The starting design is a 65-residue minibinder with three helices, modelled against 5-formyltetrahydrofolate cyclo-ligase from Oribacterium sp. oral taxon 078.

Target: MGDEIRERKAREREEVAELRRGLSEEYCRSADAEISSRILQHPYFQQADTIFCYISVEKEPDTKLLLESAWQMGKRVSVPRCIPGRERWMEAVEIRSFQDLGAGVLGIPEPKPGLPLVEKEEIDLALIPCISADRSGRRLGHGAGYYDRFLEGQRMHRFCLCYEKLLLDKIFVDNHDIPMERVFSEDGVYPSFSAAEEDKQVGNSGSFLSKLRRFFHRI

Starting binder: MTKLQKFIDDLEDTIEEYGEHFEGYSDLAKEHVVEELVQEYNEAKAKNPKFTTKDFVKALKKRLA

A model of the two together, with the target as the first chain:
Amino acid sequence: MGDEIRERKAREREEVAELRRGLSEEYCRSADAEISSRILQHPYFQQADTIFCYISVEKEPDTKLLLESAWQMGKRVSVPRCIPGRERWMEAVEIRSFQDLGAGVLGIPEPKPGLPLVEKEEIDLALIPCISADRSGRRLGHGAGYYDRFLEGQRMHRFCLCYEKLLLDKIFVDNHDIPMERVFSEDGVYPSFSAAEEDKQVGNSGSFLSKLRRFFHRI
Amino acid sequence: MTKLQKFIDDLEDTIEEYGEHFEGYSDLAKEHVVEELVQEYNEAKAKNPKFTTKDFVKALKKRLA
Repeated sequence: MGDEIRERKAREREEVAELRRGLSEEYCRSADAEISSRILQHPYFQQADTIFCYISVEKEPDTKLLLESAWQMGKRVSVPRCIPGRERWMEAVEIRSFQDLGAGVLGIPEPKPGLPLVEKEEIDLALIPCISADRSGRRLGHGAGYYDRFLEGQRMHRFCLCYEKLLLDKIFVDNHDIPMERVFSEDGVYPSFSAAEEDKQVGNSGSFLSKLRRFFHRI
Repeated sequence: MTKLQKFIDDLEDTIEEYGEHFEGYSDLAKEHVVEELVQEYNEAKAKNPKFTTKDFVKALKKRLA
């Protein structure tokens, strides 16, 4: 079972890596803008006081606008610092601008030494990268388990960013894989709940949310 | 616990307390209801900056009662 899932994940990563290599710069720029817009409009992002957000690299959904917007809104912004070793430890480090980033190991941006740490219990919302995901919120990471270990047992909301073209129909997971509450792509936010699904659950009284919205708008 | 966690907990507790309004809702549907309620609070707060999350929960309970 564990070896079978590990082998399936390796094949999934290889398949998605090929798809990722085929993405154009133009596609990525357009998708990045749409993904950022969906996250910025989400009520949990708007309300979060403290976020944890990855620093994007080539052909990952870009996080520059999300980070800039978070600072503009007065949020505390933390980013990952991976601590190499057998425990696969990751810290949340507060940054106040891109000037707080330096060239890390292998040239990947990381927070400079001496910056404040943010406790996991203080984080409202985590914006999380992936190799791939599915529309049920299963996430396929790079295989080292840094994010799954970081998120284990934590209450922060977990939003995963993934290009629609890299989503798979089903990601195979085990009990160590932390599910994402939402997966954001340029085409949608998953798992979705539509007005049609609302109507089926409540019938014609599916207007309950509409009536509730009218009530609160009079406040 | 953060302020957002407390607010969402209060909303989830309210949905459970007044569960007759949400009969037949799946867990996912209830998650989306909470997201929509937070959005409604954000809009109310924008109109009246003195409006608090406690004010919102009280108003919600009154509406559901």

The binder's second helix makes most of the contacts. Its Glu31 and Glu35 pair with target Arg182, its Glu36 pairs with Arg213, and its His32 lies against the target's Pro191–Phe193 loop. The first helix meets target Asp124, Arg155 and Tyr44, while the third rests on target Phe208, Leu212, Phe215 and Phe216.

All structures and changes in binding described here are computed, and none has been measured. Each variant is compared with the baseline, the best design up to that point.

## Glu36Gln

Q: What happens when binder Glu36 becomes glutamine?

A: Predicted binding is much weaker, and the variant has no reliable pose. Glutamine keeps the shape of glutamate but lacks the charge behind its salt bridge to target Arg213. That alone does not establish that the position needs an acid.

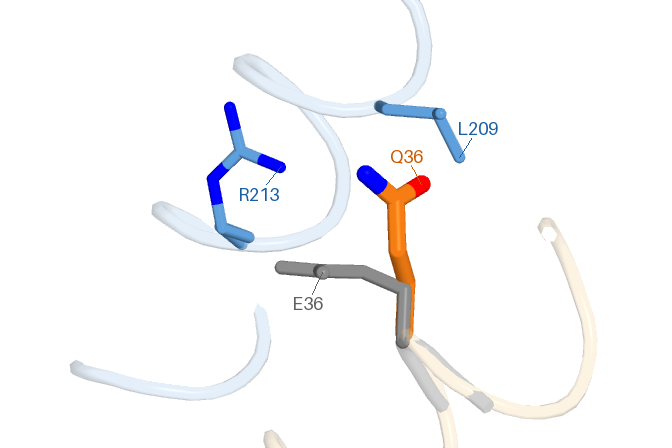
Glu36Gln laid onto the baseline pose near target Leu209 and Arg213, with the old side chain gray, the new one orange and target residues blue. Each close-up shows one of several predicted models, with close polar atoms joined by dashes; the text counts only contacts that most of the models share.

## His32Ile

Q: How does isoleucine fare in place of His32?

A: The modelled interface deteriorates. Histidine hydrogen-bonds to the backbone of target Pro191 and lies against Ser192 and Phe193. Isoleucine, whose side chain cannot hydrogen-bond, keeps only the Phe193 contact, which suggests a poorer fit to this loop.

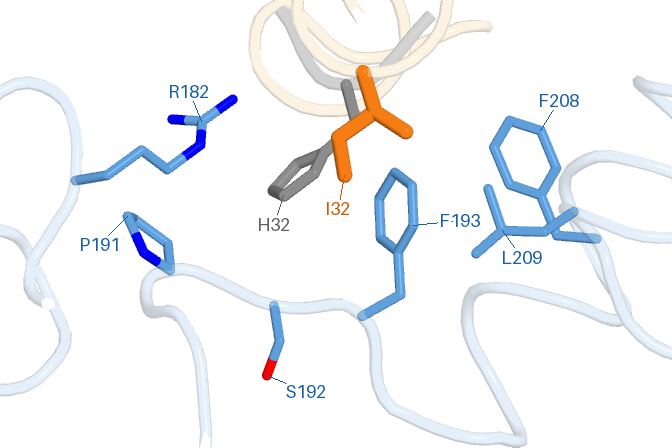
His32Ile beside target Pro191, Ser192 and Phe193.

## Glu35Asp and Glu40Asp

Q: What follows from shortening both glutamates to aspartate?

A: Predicted binding weakens sharply, leaving no dependable pose. Glu35 reaches target His42, Tyr44 and Arg182, while Glu40 touches Arg213 and Phe216. Aspartate keeps the charge but may fall short of these partners, and it is less suited to helices. Neither mutation can be singled out.

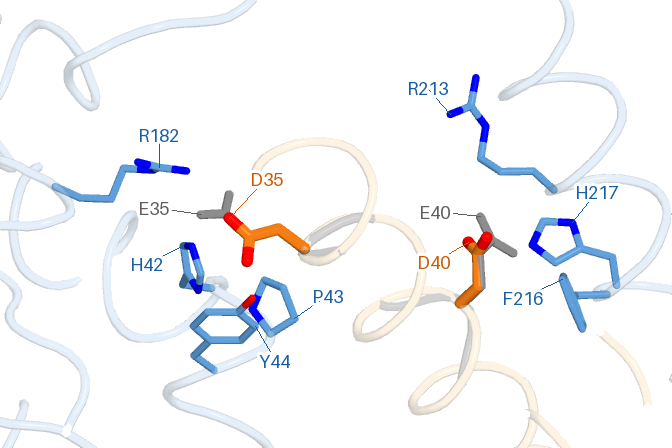
Glu35Asp and Glu40Asp laid onto the baseline pose, with target His42, Tyr44, Arg182, Arg213 and Phe216.

## Glu23Leu and Tyr41Trp

Q: What is the effect of leucine at 23 together with tryptophan at 41?

A: The modelled interface deteriorates badly, and the binder's placement becomes uncertain. Glu23 sits in a loop without a steady target partner, and Tyr41 rests on target Gln47. A larger ring might crowd that spot, or leucine might disturb the loop, but this pair cannot distinguish the two.

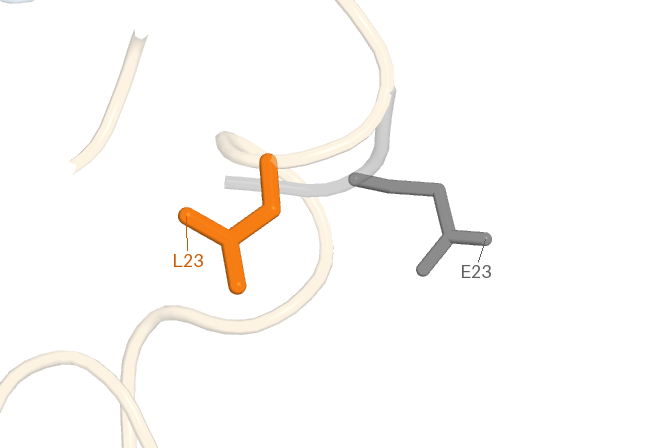
Glu23Leu laid onto the baseline pose, with no target residue near enough to draw.

## His32Gln and Val33Tyr

Q: How does the binder respond to changing these neighbours together?

A: Predicted binding is far weaker, with no trustworthy pose. In the baseline, His32 holds the target's Pro191–Phe193 loop and the compact Val33 meets target Leu209. Tyrosine may be too bulky there, although either mutation could contribute.

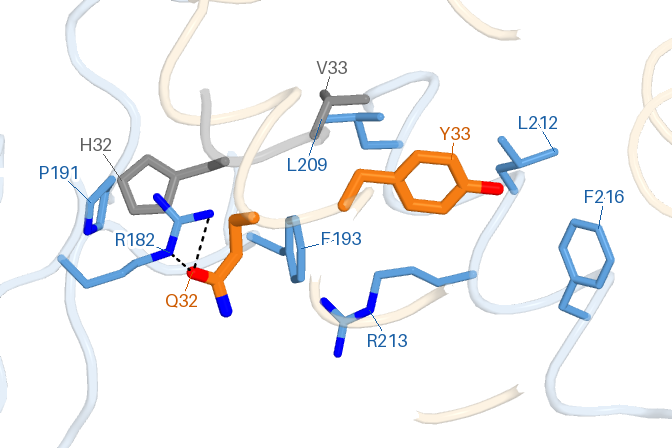
His32Gln and Val33Tyr near target Pro191, Phe193 and Leu209.

## Ala29Ile

Q: What does a larger hydrophobic side chain do at position 29?

A: The modelled interface deteriorates greatly. Isoleucine keeps alanine's contact with target Phe193 and adds Glu198, while binder Tyr25 gains target Phe208. These additions do not explain the loss, though a branched, nonpolar group may sit poorly beside charged Glu198.

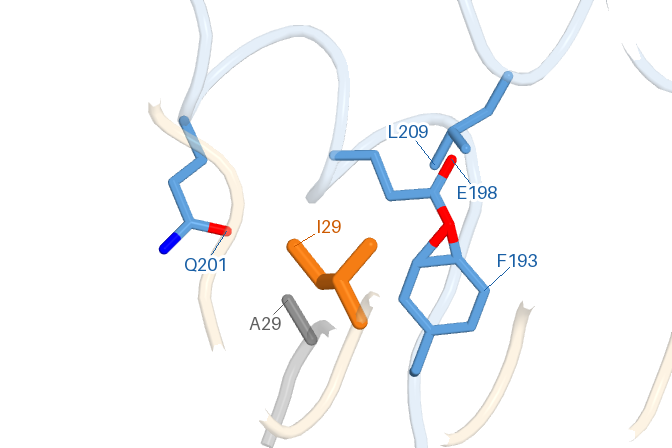
Ala29Ile beside target Phe193 and Glu198.

## Leu4Lys

Q: What comes of putting lysine at position 4, in the first helix?

A: Predicted binding becomes much weaker, and no convincing pose emerges. Leu4 lies against target Asp124, so a positive charge might seem a natural match. The result suggests that leucine's nonpolar shape matters more than a possible salt bridge.

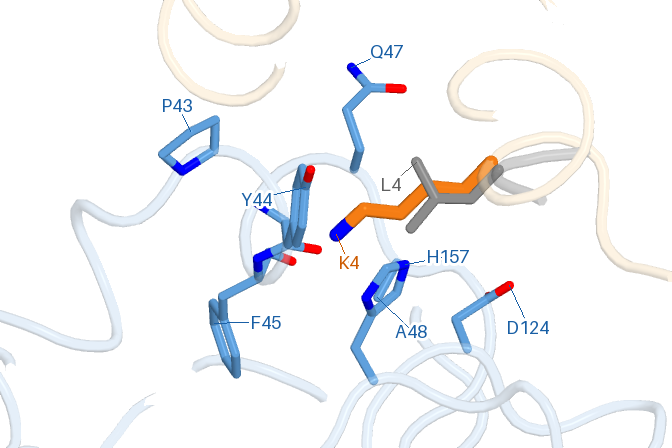
Leu4Lys laid onto the baseline pose, with target Tyr44, Gln47, Asp124 and His157.

## His32Gln

Q: What does glutamine at 32 do by itself?

A: Predicted binding is weaker. Glutamine still touches target Ser192 and Phe193, but its hydrogen bond goes to the backbone of Phe193 instead of Pro191. Binder Leu28 and Glu36 also gain contacts, with target Ser192 and Leu209 respectively. Since isoleucine falls short too, histidine's flat, polar ring seems the better fit. The larger loss with the earlier pair points to added harm from Val33Tyr.

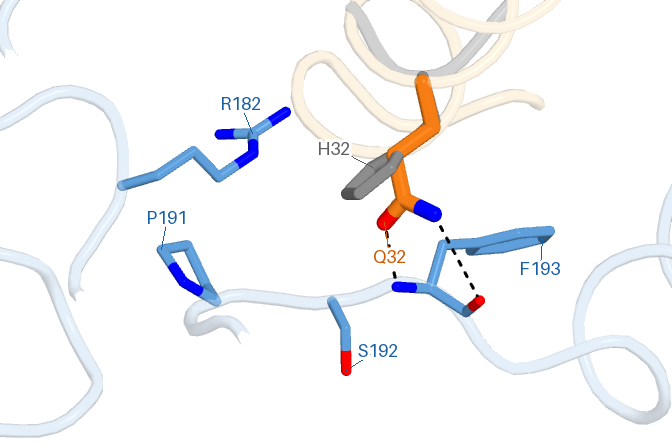
His32Gln beside target Pro191, Ser192 and Phe193.

## Leu4Tyr

Q: How does an aromatic ring compare with leucine at position 4?

A: The modelled interface deteriorates severely, and the pose is unreliable. Tyrosine, like lysine, is longer and more polar than leucine. Together the two variants suggest that the space beside target Asp124 suits a medium-sized aliphatic side chain.

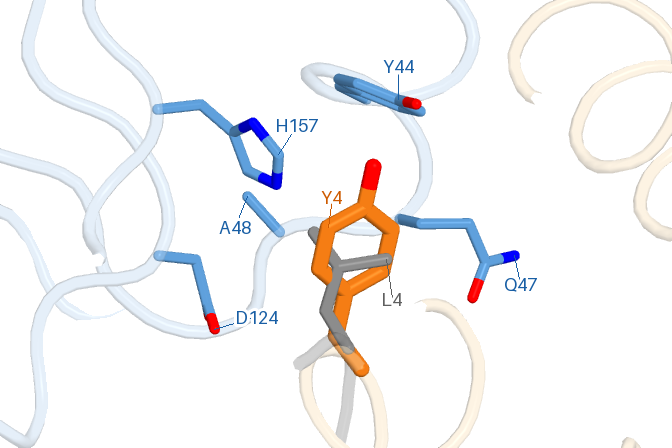
Leu4Tyr laid onto the baseline pose, with target Tyr44, Gln47, Asp124 and His157.

## Asn42Ser

Q: What results from replacing Asn42 with serine?

A: Predicted binding is stronger, and Ser42 joins the baseline. Asparagine hydrogen-bonds to target Gln46 and Gln47, whereas serine bonds only to Gln47. Elsewhere, binder Tyr25 gains target Phe208 and binder Arg63 bonds to the backbone of Phe215, while binder His32 loses its bond to Pro191. The gain may reflect a small resettling of the binder, since the local contacts do not account for it.

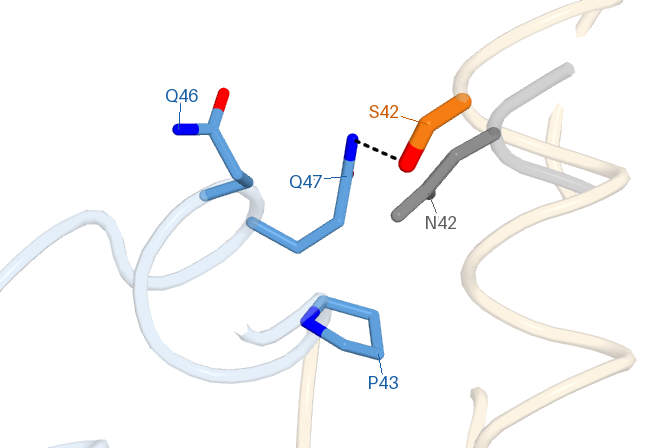
Asn42Ser beside target Pro43, Gln46 and Gln47.

## Val38Ala and Arg63Ala

Q: What happens when both side chains are trimmed to alanine?

A: Predicted binding is about the same, so the baseline stands. Ala38 keeps target Pro43 and Tyr44, and meets Gln47 through a backbone hydrogen bond in place of valine's packing. Ala63 still touches target Phe215 but loses arginine's hydrogen bond. Other contacts come and go, so either both side chains are dispensable or the changes offset each other.

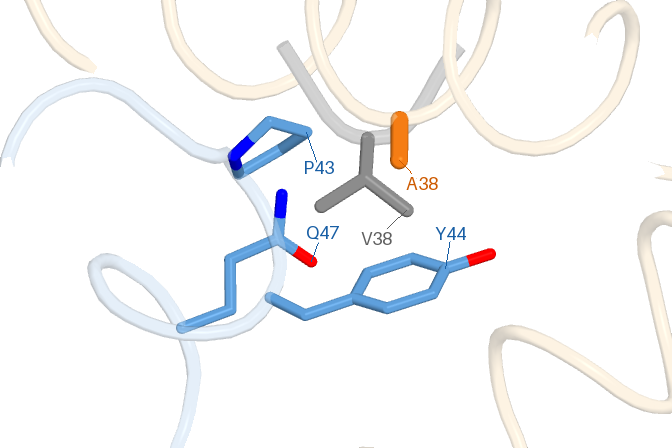
Val38Ala beside target Pro43, Tyr44 and Gln47.

## Glu36Lys and Leu60Phe

Q: What does reversing the charge at 36 do alongside phenylalanine at 60?

A: The modelled interface is essentially unchanged in quality, and neither mutation is kept. In this baseline Glu36 rests on target Leu209 without its salt bridge, and lysine only grazes Leu212. Phe60 meets target Phe216 as leucine does. An acid at 36 thus appears optional here, so charge alone is an incomplete explanation for Glu36Gln.

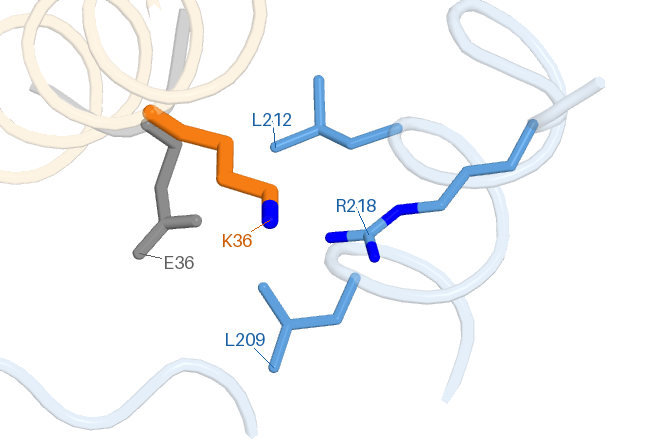
Glu36Lys near target Leu209 and Leu212.

## Glu31Asp

Q: How does shortening Glu31 by one carbon affect the design?

A: Predicted binding is much weaker. Glutamate forms a salt bridge with target Arg182, which aspartate scarcely reaches. Binder Tyr25 and Arg63 also lose their recently gained interactions. With the charge unchanged, side-chain length is the likely issue.

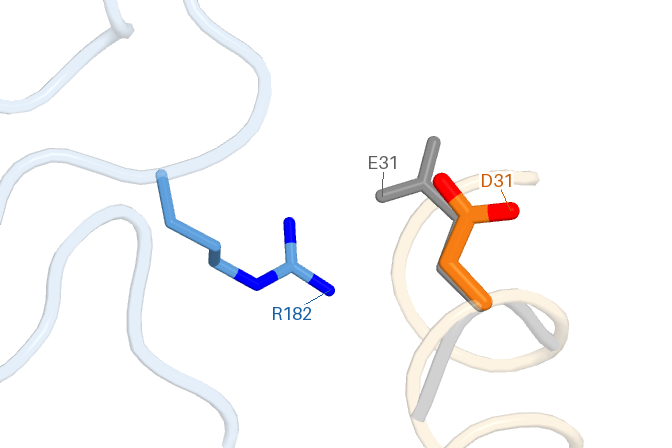
Glu31Asp beside target Arg182.

## Ala29Asp

Q: What does aspartate do at position 29?

A: The modelled interface improves, and Asp29 is carried forward with Ser42. Alanine touches target Phe193 and Glu198 in this baseline, while aspartate keeps Phe193 and hydrogen-bonds to Ser194. Binder His32 regains target Pro191 and Ser192, although binder Tyr25 loses Val202 and binder Arg63 loses its backbone bond. Set against isoleucine, this suggests that a short hydrogen-bond acceptor suits the site better than nonpolar bulk.

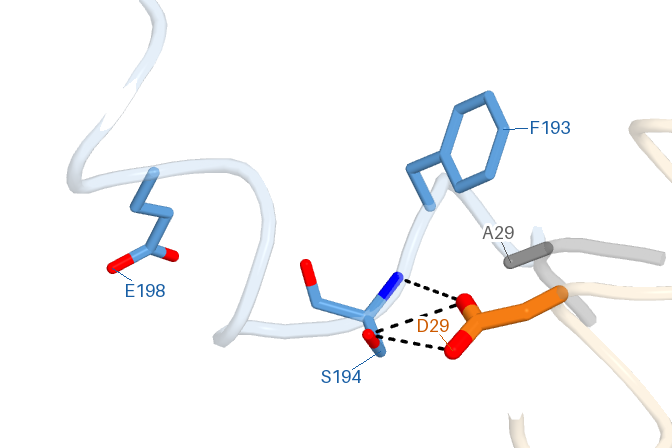
Ala29Asp beside target Phe193, Ser194 and Glu198.

## Asp9Tyr

Q: What follows when Asp9, in the first helix, becomes tyrosine?

A: Predicted binding hardly changes, and Asp9 stays. The salt bridge to target Arg155 disappears, and tyrosine finds no lasting partner. That bridge may add little, as is common when water competes for exposed charges.

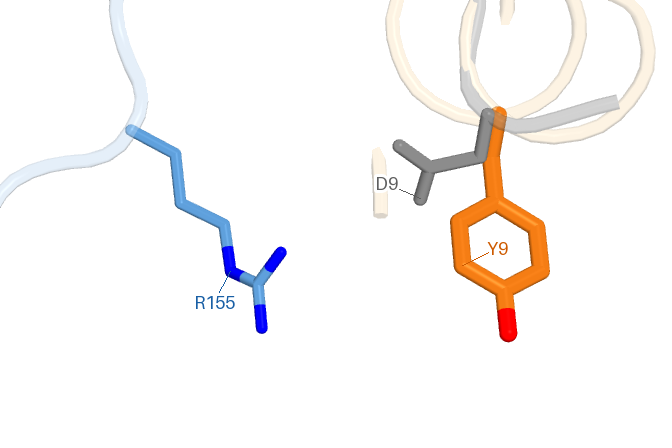
Asp9Tyr near target Arg155.

## Asp9Ile

Q: How does isoleucine fare at the same position?

A: Predicted binding again holds level, leaving the baseline as it is. Isoleucine also gives up target Arg155 without a replacement contact. Two quite different substitutes now suggest that position 9 is permissive.

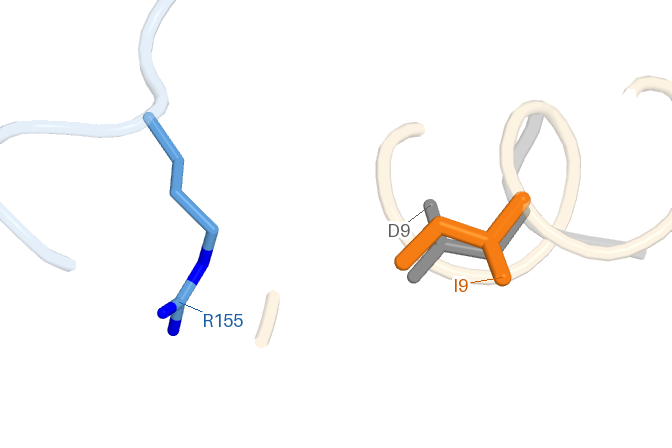
Asp9Ile near target Arg155.

## Glu36Phe and Ser42Asn

Q: What comes of phenylalanine at 36 combined with a return to asparagine at 42?

A: Predicted binding is stronger, and both mutations enter the baseline. Glu36, here paired with target Arg213, gives way to a ring lying against Leu209, Leu212 and Arg213. Nonpolar packing plausibly repays the lost salt bridge. Asn42 restores the hydrogen bond to target Gln46 and the packing on Gln47, while binder Leu4 loses a contact with Gln47. Neither mutation is tested alone on this baseline, so the gain belongs to the pair.

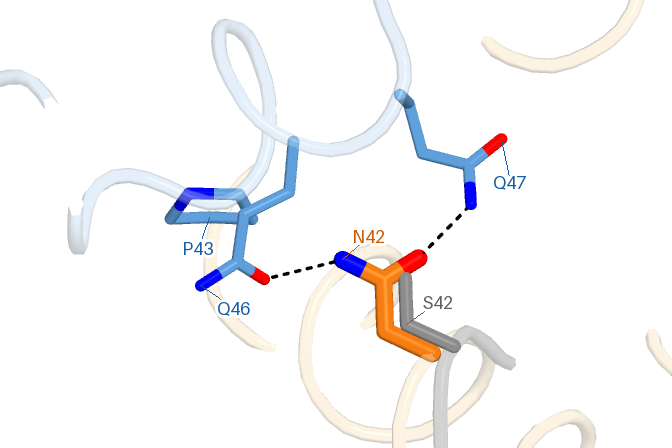
Ser42Asn beside target Pro43, Gln46 and Gln47.

## The final design

The best design overall differs from the start by Ala29Asp and Glu36Phe, with position 42 back at asparagine. Its predicted binding is far stronger than the starting design's, and its interface is modelled with confidence.

Final binder: MTKLQKFIDDLEDTIEEYGEHFEGYSDLDKEHVVEFLVQEYNEAKAKNPKFTTKDFVKALKKRLA

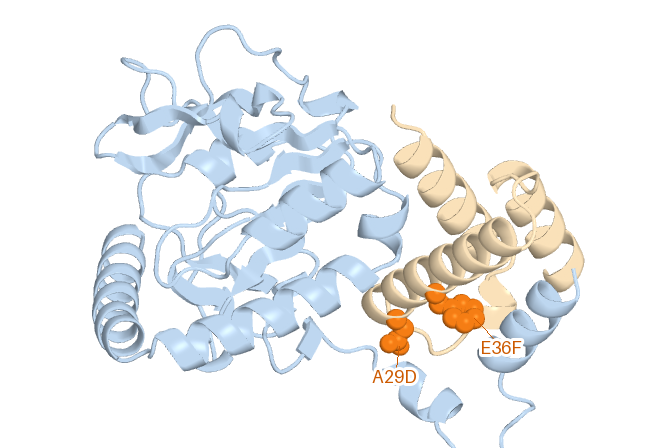
The final complex, with the target pale blue, the binder pale orange and side chains that differ from the start as orange spheres.

## What this target wants

The predictions favor an interface carried by the binder's second helix. Position 31 needs the reach of glutamate to meet target Arg182, and Glu35 probably helps, though it is changed only in a pair. Along the target's Pro191–Ser194 stretch, histidine at 32 and a short acceptor such as aspartate at 29 do best. An aromatic ring at 36 appears to suit target Leu209, Leu212 and Arg213, while either serine or asparagine at 42 can bond to target Gln47. In the first helix, leucine is preferred at 4.

The predictions disfavor shortened glutamates at the interface, isoleucine at 29, isoleucine or glutamine at 32, glutamine at 36, lysine or tyrosine at 4, and probably tyrosine at 33. Position 9 looks free to vary, and 38, 60 and 63 tolerate the paired changes tried.